# Tuning a nanobody against the sporulation protein YabP

The target is sporulation protein YabP, from Alicyclobacillaceae.

Target sequence: MSDASVHHVQLENRQRAEITGVTSVESFDITEFTLTTSAGVLQVHGADLHMKHLDLESGHVIIEGLVTGMQYLPESKKKRGLTTRLKW

Starting nanobody, numbered sequentially along the chain: DVQLVESGGGLVQAGGSLRVSCAASGRTIRDFMIGWFRQAPGKEREFVAAIIPQLGRTYYADSVKGRFTISRDSAKNTVYLQMNSLKPEDTAVYYCAADEGDFTSRPYRPEDYDYWGQGTQVTVSS

A model of the two together, with the target as the first chain:
């Protein structure tokens, strides 16, 4: 019943992305964010991006800047690459 | 809001070590990016190191990489700067600063930080 498990993305004027269900922030810079969410790994692309809000207890992240794209990374083929995964 | 108090400054010989602390009160450090800046006489305030406490992500100026380590203790609401292999050019007033909710991958601009401590003097003798 926790709201932290529900993944929503609200994008306002391509300038503010409010994202829920975030379990970690893997990386970020002014052009790209990579977030682990309850619904998969999300990449946010843009210009002059910054993290306006970060609360991993609630799973809530707000990114501001100019958003040019969002994509979910394909799920890894981990079952075929088990040896590679053990090495990293 | 958040109040920041630096401590741990002092006089140390070149090659020595010193740990300065930034104790926060009023609000938790998890709400912020915490940075260390320093200012030598006649110079502009310059970036030293920063940490995002929720992520453990750290940043360092090139001049201090390998010698300084920033860390946090969330239970004490405190950020530390461990300074090793100190040089006379590290002599400065060291300031702790907090940037509320506007995290970036380039934390080096003093103007992006909303709250500042009073500073603690670090003097490295030759």
């Amino acid at each position: 019943m926790s709201d932290a498990s529900v993944h929503h993305v609200q994008l306002e004027n391509r300038q503010r992305a409010e994202i829920t269900g975030v379990t970690s922030v893997e990386s970020f810079d002014i052009t790209e964010f990579t977030l682990t969410t309850s619904a998969g790994v999300l990449q946010v692309h843009g210009a002059d991006l910054h993290m306006k809000h970060l609360d991993l207890e609630s799973g809530h992240v707000i990114i501001e800047g100019l958003v040019t794209g969002m994509q979910y990374l394909p799920e890894s083929k981990k079952k075929r690459g088990l040896t590679t995964r053990l090495k990293w | 809001d958040v109040q920041l108090v630096e401590s741990g400054g002092g006089l140390v010989q070149a090659g020595g070590s010193l740990r300065v602390s930034c104790a926060a009160s009023g609000r938790t450090i998890r709400d912020f990016m915490i940075g260390w800046f320093r200012q030598a006489p006649g110079k502009e305030r310059e970036f030293v190191a920063a940490i995002i406490p929720q992520l453990g992500r750290t940043y360092y100026a090139d001049s201090v990489k390998g010698r300084f380590t920033i860390s946090r203790d969330s239970a004490k609401n405190t950020v530390y700067l461990q300074m090793n292999s100190l040089k006379p050019e590290d002599t400065a007033v060291y300031y702790c600063a907090a940037d509320e909710g506007d995290f970036t991958s380039r934390p080096y601009r003093p103007e992006d930080y909303d709250y500042w401590g009073q500073g603690t003097q670090v003097t490295v003798s030759s």

Every structure and every effect on binding described here is a computed prediction, not a measurement.

## CDR2, CDR3 and the surface around target Phe28

The first step, L55R/G101R/S105V, gives a far poorer predicted binder. In the starting nanobody, CDR2's Leu55 rests against target Val25 and Leu54. In CDR3, Gly101 grazes target Met51 and Lys52, while Ser105 lies against target Phe28 and Asp29. The variant cannot be placed reliably on YabP. A charged arginine may suit the greasy Val25 and Leu54 patch badly, but any of the swaps could contribute.

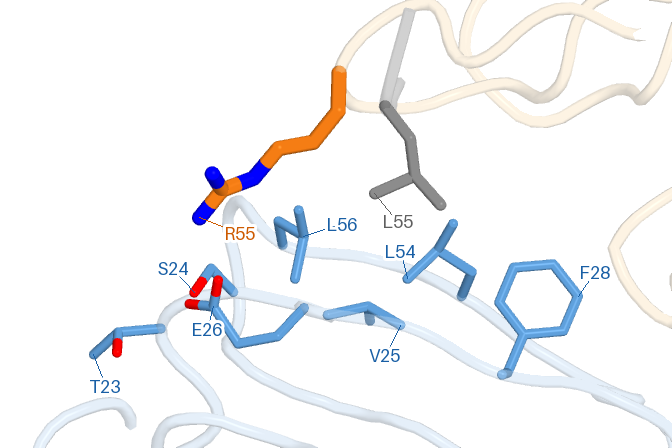
L55R overlaid on the earlier pose near target Val25, Phe28 and Leu54, with the old side chain gray, the new one orange and target residues blue. These views use one predicted model apiece and draw its polar contacts as dashes; the text follows the consensus of the predictions, so the two can differ.

With R57N/G101S/T104A, the modelled interface deteriorates. The original binder residues make only glancing contacts: Arg57 in CDR2 with target Ser27 and Phe28, Gly101 with target Met51 and Lys52, and Thr104 in CDR3 with target Phe28 and His50. Yet the variant has no dependable binding position, so light contact need not mean that a residue is free to change.

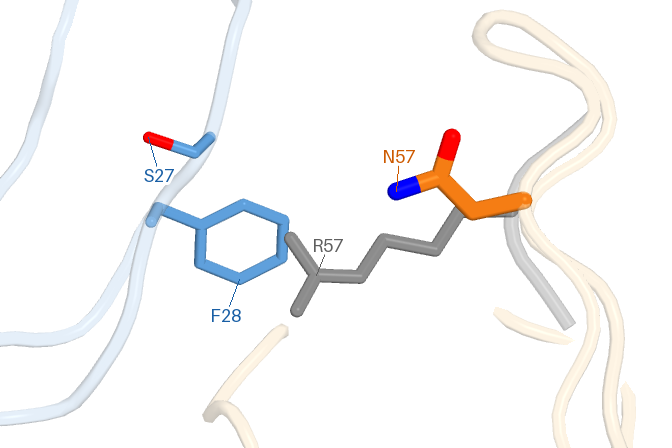
R57N beside target Ser27 and Phe28.

R30G/Y59T/S105I is predicted to diminish binding. Binder Arg30, in CDR1, forms salt bridges with target Asp55 and Glu57, which glycine cannot do. The other swaps remove a CDR2 ring that brushes target Phe28 and put a bulky, branched side chain where serine meets target Phe28 and Asp29. The resulting pose is too uncertain to show which matters most.

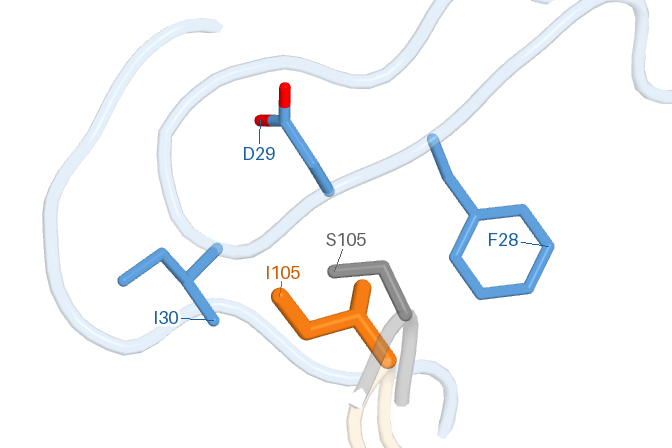
S105I with target Phe28, Asp29 and Ile30.

The single swap I52M is strongly disfavored by the calculation. Binder Ile52, in CDR2, presses against target Phe28, and with methionine there the nanobody finds no convincing placement. Both side chains are hydrophobic, which suggests that isoleucine's compact, branched shape matters here.

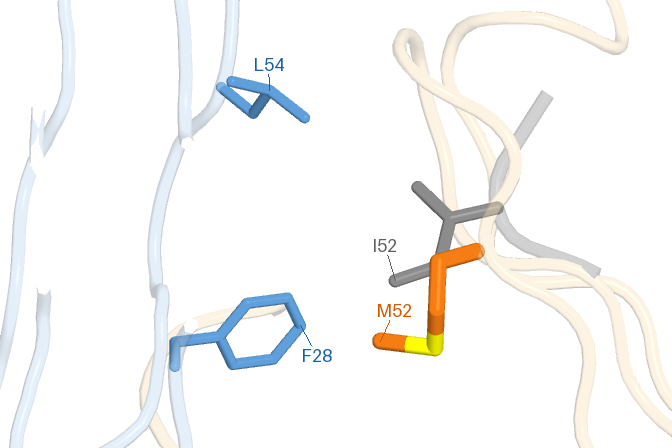
I52M overlaid on the earlier pose, with target Phe28 and Leu54.

G101A/D102V/S105P leaves predicted binding about the same, and the starting design stays. Binder Asp102 hydrogen-bonds to target His50, whereas Val102 leans on target His53 and Leu54. Pro105 trades serine's contacts with target Phe28 and Asp29 for Ile30 and His50, and Ala101 only skims the surface. Binder Leu55 and Phe103 both gain contact with target Phe28, though Phe103 loses target Leu54. Gains and losses seem to cancel.

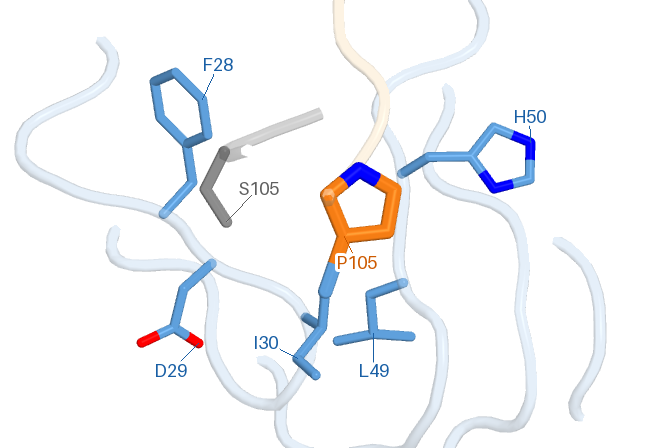
S105P near target Phe28, Asp29, Ile30 and His50.

Next comes R57K/D102V/S105P, and the modelled interface improves. Binder Lys57 settles against target Phe28, which arginine only brushed. Pro105 keeps the contacts with target Phe28 and Asp29 and adds Ile30, which Arg106 in CDR3 now reaches too. Val102 gives up the hydrogen bond to target His50 and touches that strand only lightly. Broader nonpolar contact may explain the gain, though this step isolates no single swap. All three are carried forward as the best design so far.

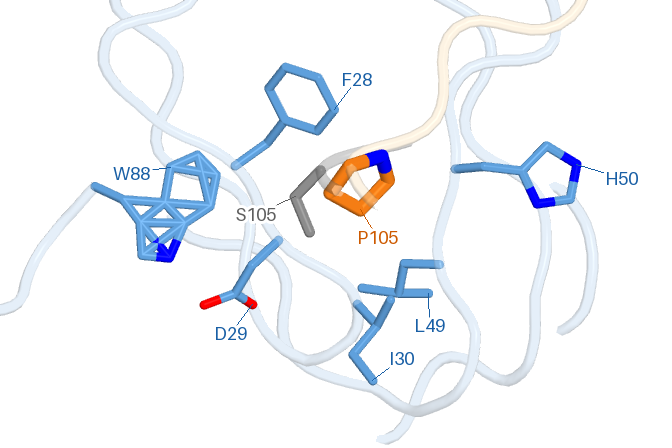
S105P among target Phe28, Asp29, Ile30, His50 and Trp88.

G101P/R106S/Y108L makes a poorer predicted binder than that design. Binder Pro101 grazes target Met51 through Leu54, a longer stretch than glycine does, without any firm contact. Ser106 loses arginine's contact with target Ile30, and binder position 108 has no consistent partner as either tyrosine or leucine. A stiffer CDR3 and the lost contact are both plausible causes.

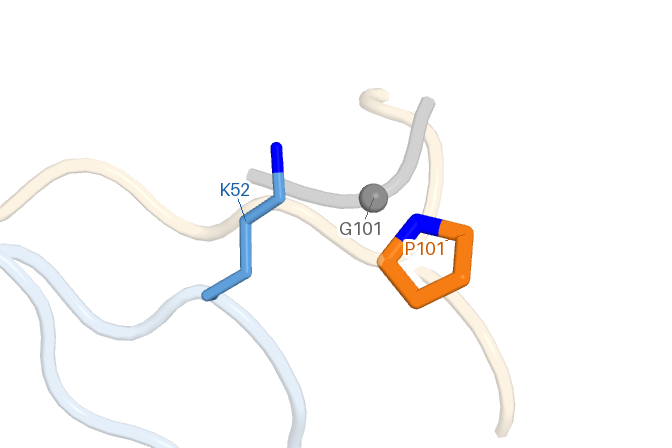
G101P next to target Lys52.

K57R, which restores the original residue, makes little difference to the calculation. Binder Lys57 lies against target Phe28, while arginine instead hydrogen-bonds to the backbone of target Glu26. Either long, positive side chain seems to serve, so the earlier gain probably owes more to the CDR3 swaps. Lys57 stays.

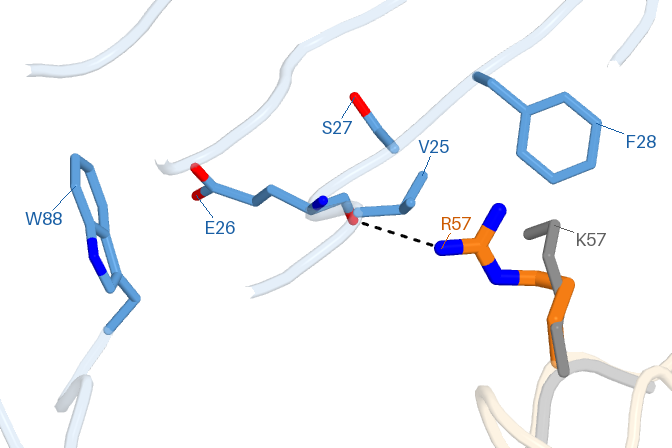
K57R with target Glu26, Ser27 and Phe28.

## The target loops at Glu57 and Ile30

R30Y/G101A/R106Y is predicted to diminish binding sharply. In the best design so far, binder Arg30 forms a salt bridge with target Asp55 and lies along Glu57, while binder Arg106 meets target Ile30. Tyrosines offer neither the charge nor the flexibility of these arginines. However, binder Gly101 changes too, and there is no trustworthy pose to help separate the effects.

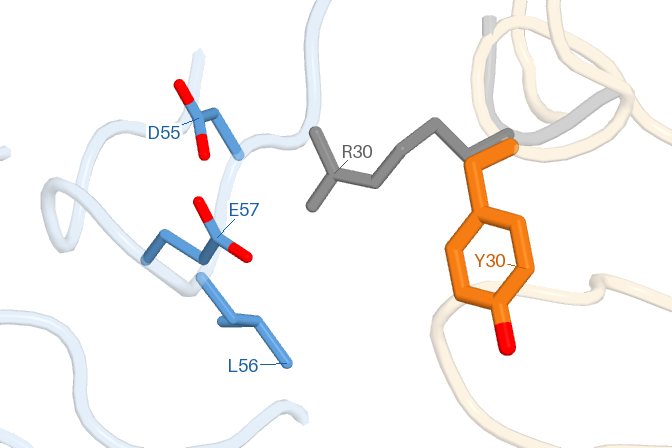
R30Y facing target Asp55, Leu56 and Glu57.

P105S, a return to serine in CDR3, is predicted to boost binding. Binder Pro105 sits against target Phe28, Asp29 and Ile30. Serine keeps the first two contacts and hydrogen-bonds to the backbone of Ile30. Proline has neither a hydroxyl nor a backbone NH to donate, so this bond is a likely source of the gain.

The swap is kept, and the best design so far now carries R57K/D102V. With position 57 looking neutral, this points indirectly to Val102 as a useful change, although D102V is never tried alone.

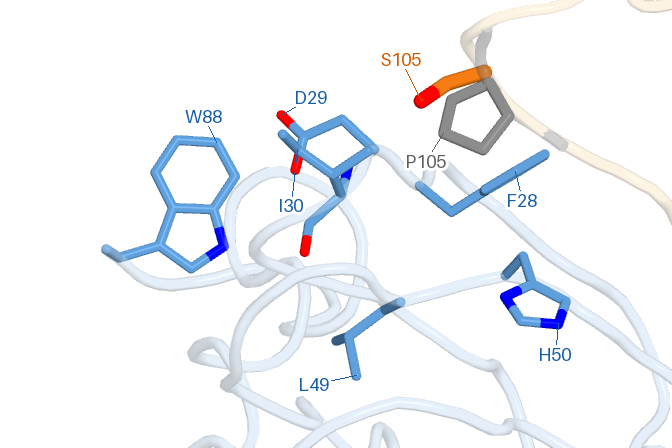
P105S beside target Phe28, Asp29 and Ile30.

## Along the target from His50 to Leu56

With F103L, the modelled interface deteriorates greatly. Binder Phe103, in CDR3, makes a backbone-to-backbone hydrogen bond with target Met51 and nestles against target Met51 and Leu54. Leucine keeps all of these, so the contacts do not explain the loss. Perhaps the broad aromatic ring covers this hydrophobic surface more fully.

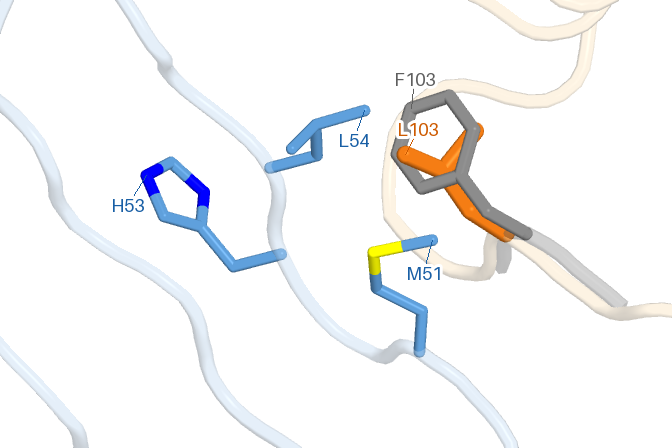
F103L against target Met51, His53 and Leu54.

Q54R yields a much poorer predicted binder. The nanobody's Gln54, in CDR2, hydrogen-bonds to the backbone of target Leu54 and Leu56 and rests on Leu54. The arginine variant has no reliable placement. Glutamine's amide can both donate and accept hydrogen bonds, whereas arginine's longer side chain only donates, so it probably cannot match this stretch of backbone.

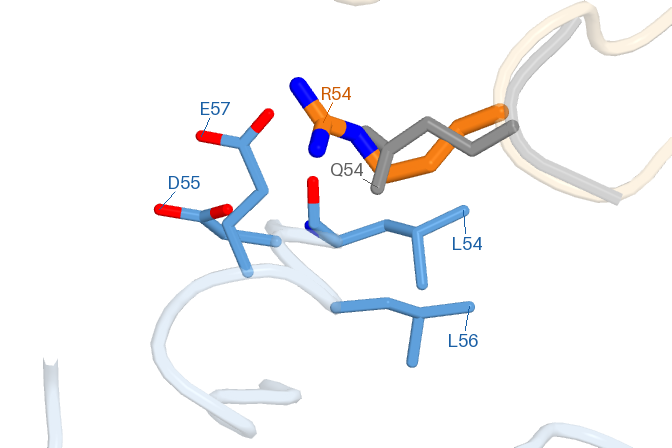
Q54R overlaid on the earlier pose, with target Leu54, Asp55, Leu56 and Glu57.

The calculation heavily disfavors R30Y/Y59D/G101F. The binder loses the charge that pairs with target Asp55, gains an acid where Tyr59 brushes target Phe28, and takes on a large ring where Gly101 passes target Met51 and Lys52. Each could be costly, and the variant's position is too doubtful to read new contacts from.

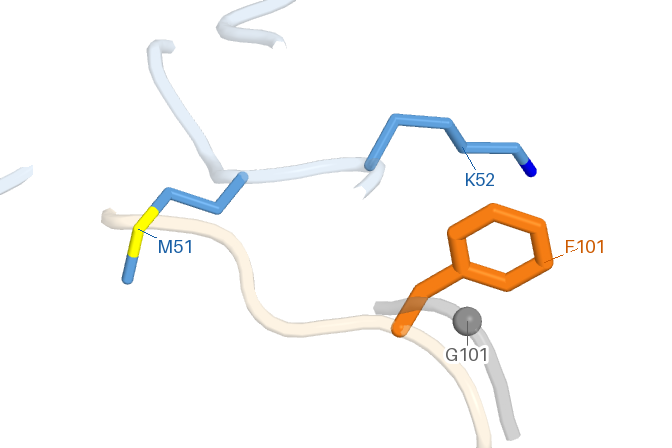
G101F overlaid on the earlier pose, near target Met51 and Lys52.

G101A on its own is predicted to weaken binding greatly. Binder Ala101 skims target Met51 and Lys52 as glycine does, and also brushes His53, which hardly accounts for the drop. CDR3 may need a backbone shape or a close approach that glycine allows best. If so, the earlier neutral result for G101A/D102V/S105P could reflect a cost from alanine offset by its companions.

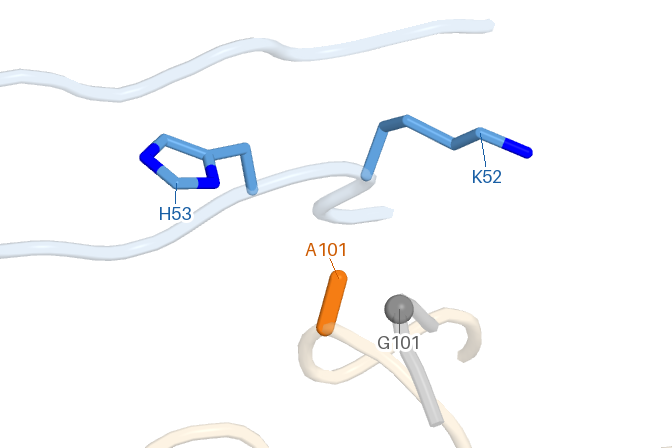
G101A beside target Lys52 and His53.

## The rim of the interface and its hydrophobic patches

Y59F leaves the modelled interface about as good as before. Binder Tyr59 only grazes target Phe28, and phenylalanine has no lasting target contact. Binder Val102, which rests on target His50 in the best design so far, also loses that contact. Neither the hydroxyl nor these touches appear essential, but without a gain Tyr59 stays.

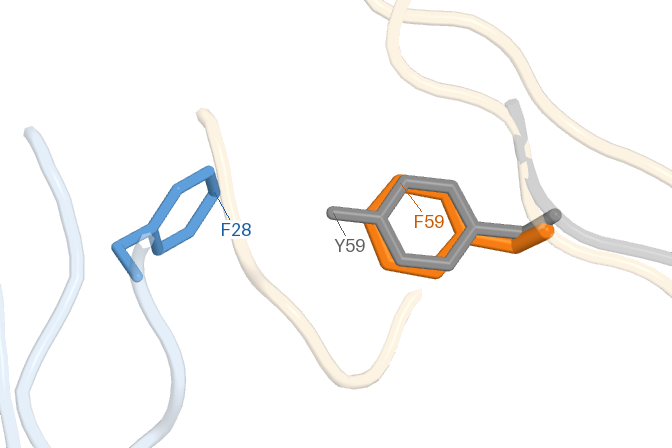
Y59F near target Phe28.

G101P produces a far poorer predicted binder. Like alanine, proline at binder position 101 keeps the faint contacts with target Met51 and Lys52 and adds one with His53. The contacts again say little, but proline's ring restricts the backbone, which fits the idea that this loop relies on glycine's freedom.

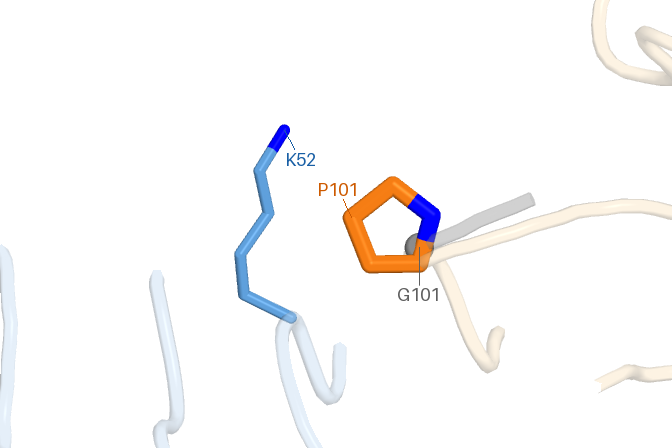
G101P with target Lys52.

Under R30T/L55F/G101R, predicted binding falls steeply. Threonine cannot reproduce binder Arg30's salt bridge to target Asp55, and phenylalanine adds bulk where binder Leu55 fits against target Val25 and Leu54. No clear pose emerges. Since losing Gly101 is costly by itself, this step says little about the other two swaps.

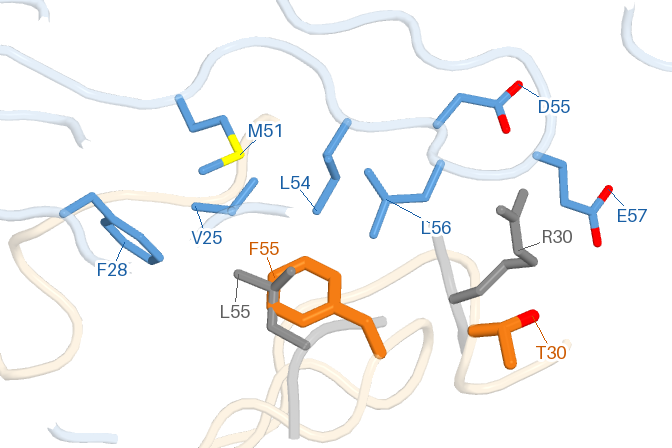
L55F and R30T with target Val25, Leu54, Asp55 and Glu57.

R106S alone is disfavored by the calculation. Binder Arg106 lies against target Ile30, which serine scarcely reaches. Because that partner is hydrophobic, arginine's value here may come from its long side chain more than from its charge.

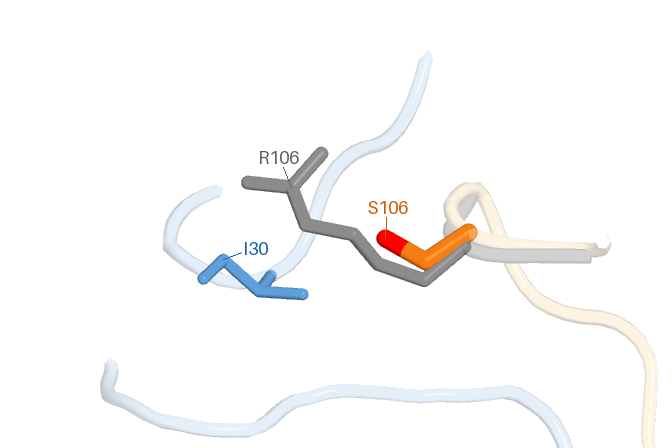
R106S next to target Ile30.

With Y59F/G101N/S105N, the modelled interface deteriorates severely. Binder Asn101 gains a hydrogen bond to target Lys52. Asn105 touches target Ile30 but loses serine's bond to that residue's backbone, along with the contacts to target Phe28 and Asp29. Binder Arg106 slips off Ile30, and Phe59 makes no regular contact. The new hydrogen bond apparently cannot make up for losing the glycine and disturbing the rest of CDR3.

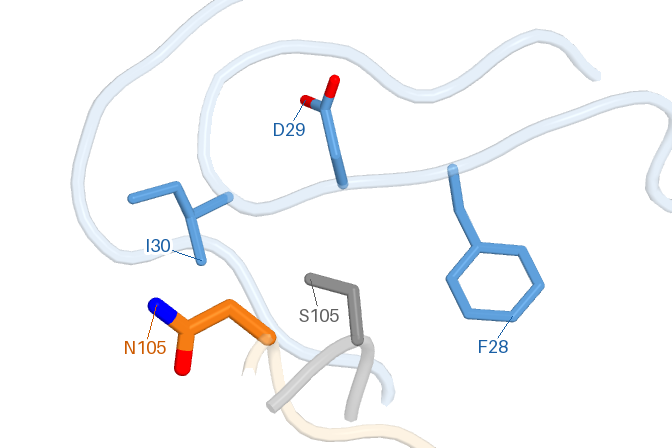
S105N among target Phe28, Asp29 and Ile30.

## What YabP asks of a binder

The best design overall is the one reached with P105S, which differs from the start only by R57K/D102V. It is a far better predicted binder than the starting nanobody, although confidence in its modelled interface is only moderate.

Final sequence: DVQLVESGGGLVQAGGSLRVSCAASGRTIRDFMIGWFRQAPGKEREFVAAIIPQLGKTYYADSVKGRFTISRDSAKNTVYLQMNSLKPEDTAVYYCAADEGVFTSRPYRPEDYDYWGQGTQVTVSS

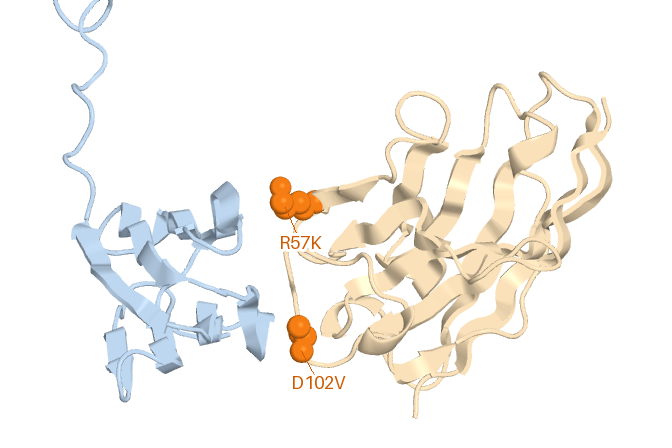
The whole final complex, with the target pale blue, the binder pale orange and the side chains changed by R57K/D102V as orange spheres.

The predictions favor a binder that covers YabP's hydrophobic side chains with closely matched shapes. Binder Ile52 sits on target Phe28, binder Leu55 on target Val25 and Leu54, and the aromatic binder Phe103 on target Met51 and Leu54. A long side chain at binder position 106, here arginine, reaches target Ile30.

They also favor hydrogen bonds to the target's backbone: from binder Gln54 to Leu54 and Leu56, from the main chain of Phe103 to Met51, and from the small, polar Ser105 to Ile30. Binder Arg30 supplies a positive charge opposite target Asp55, though it is only ever replaced alongside other swaps. On indirect evidence, valine is preferred to aspartate at binder position 102, next to target His50. There is some latitude at binder position 57, for lysine or arginine, and at 59, for tyrosine or phenylalanine.

The calculation argues against replacing binder Gly101, however little it touches, and against putting arginine in place of Gln54 or shortening Arg106 to serine. It also warns against treating hydrophobic residues as interchangeable, since even the mild-looking I52M and F103L carry a large predicted cost.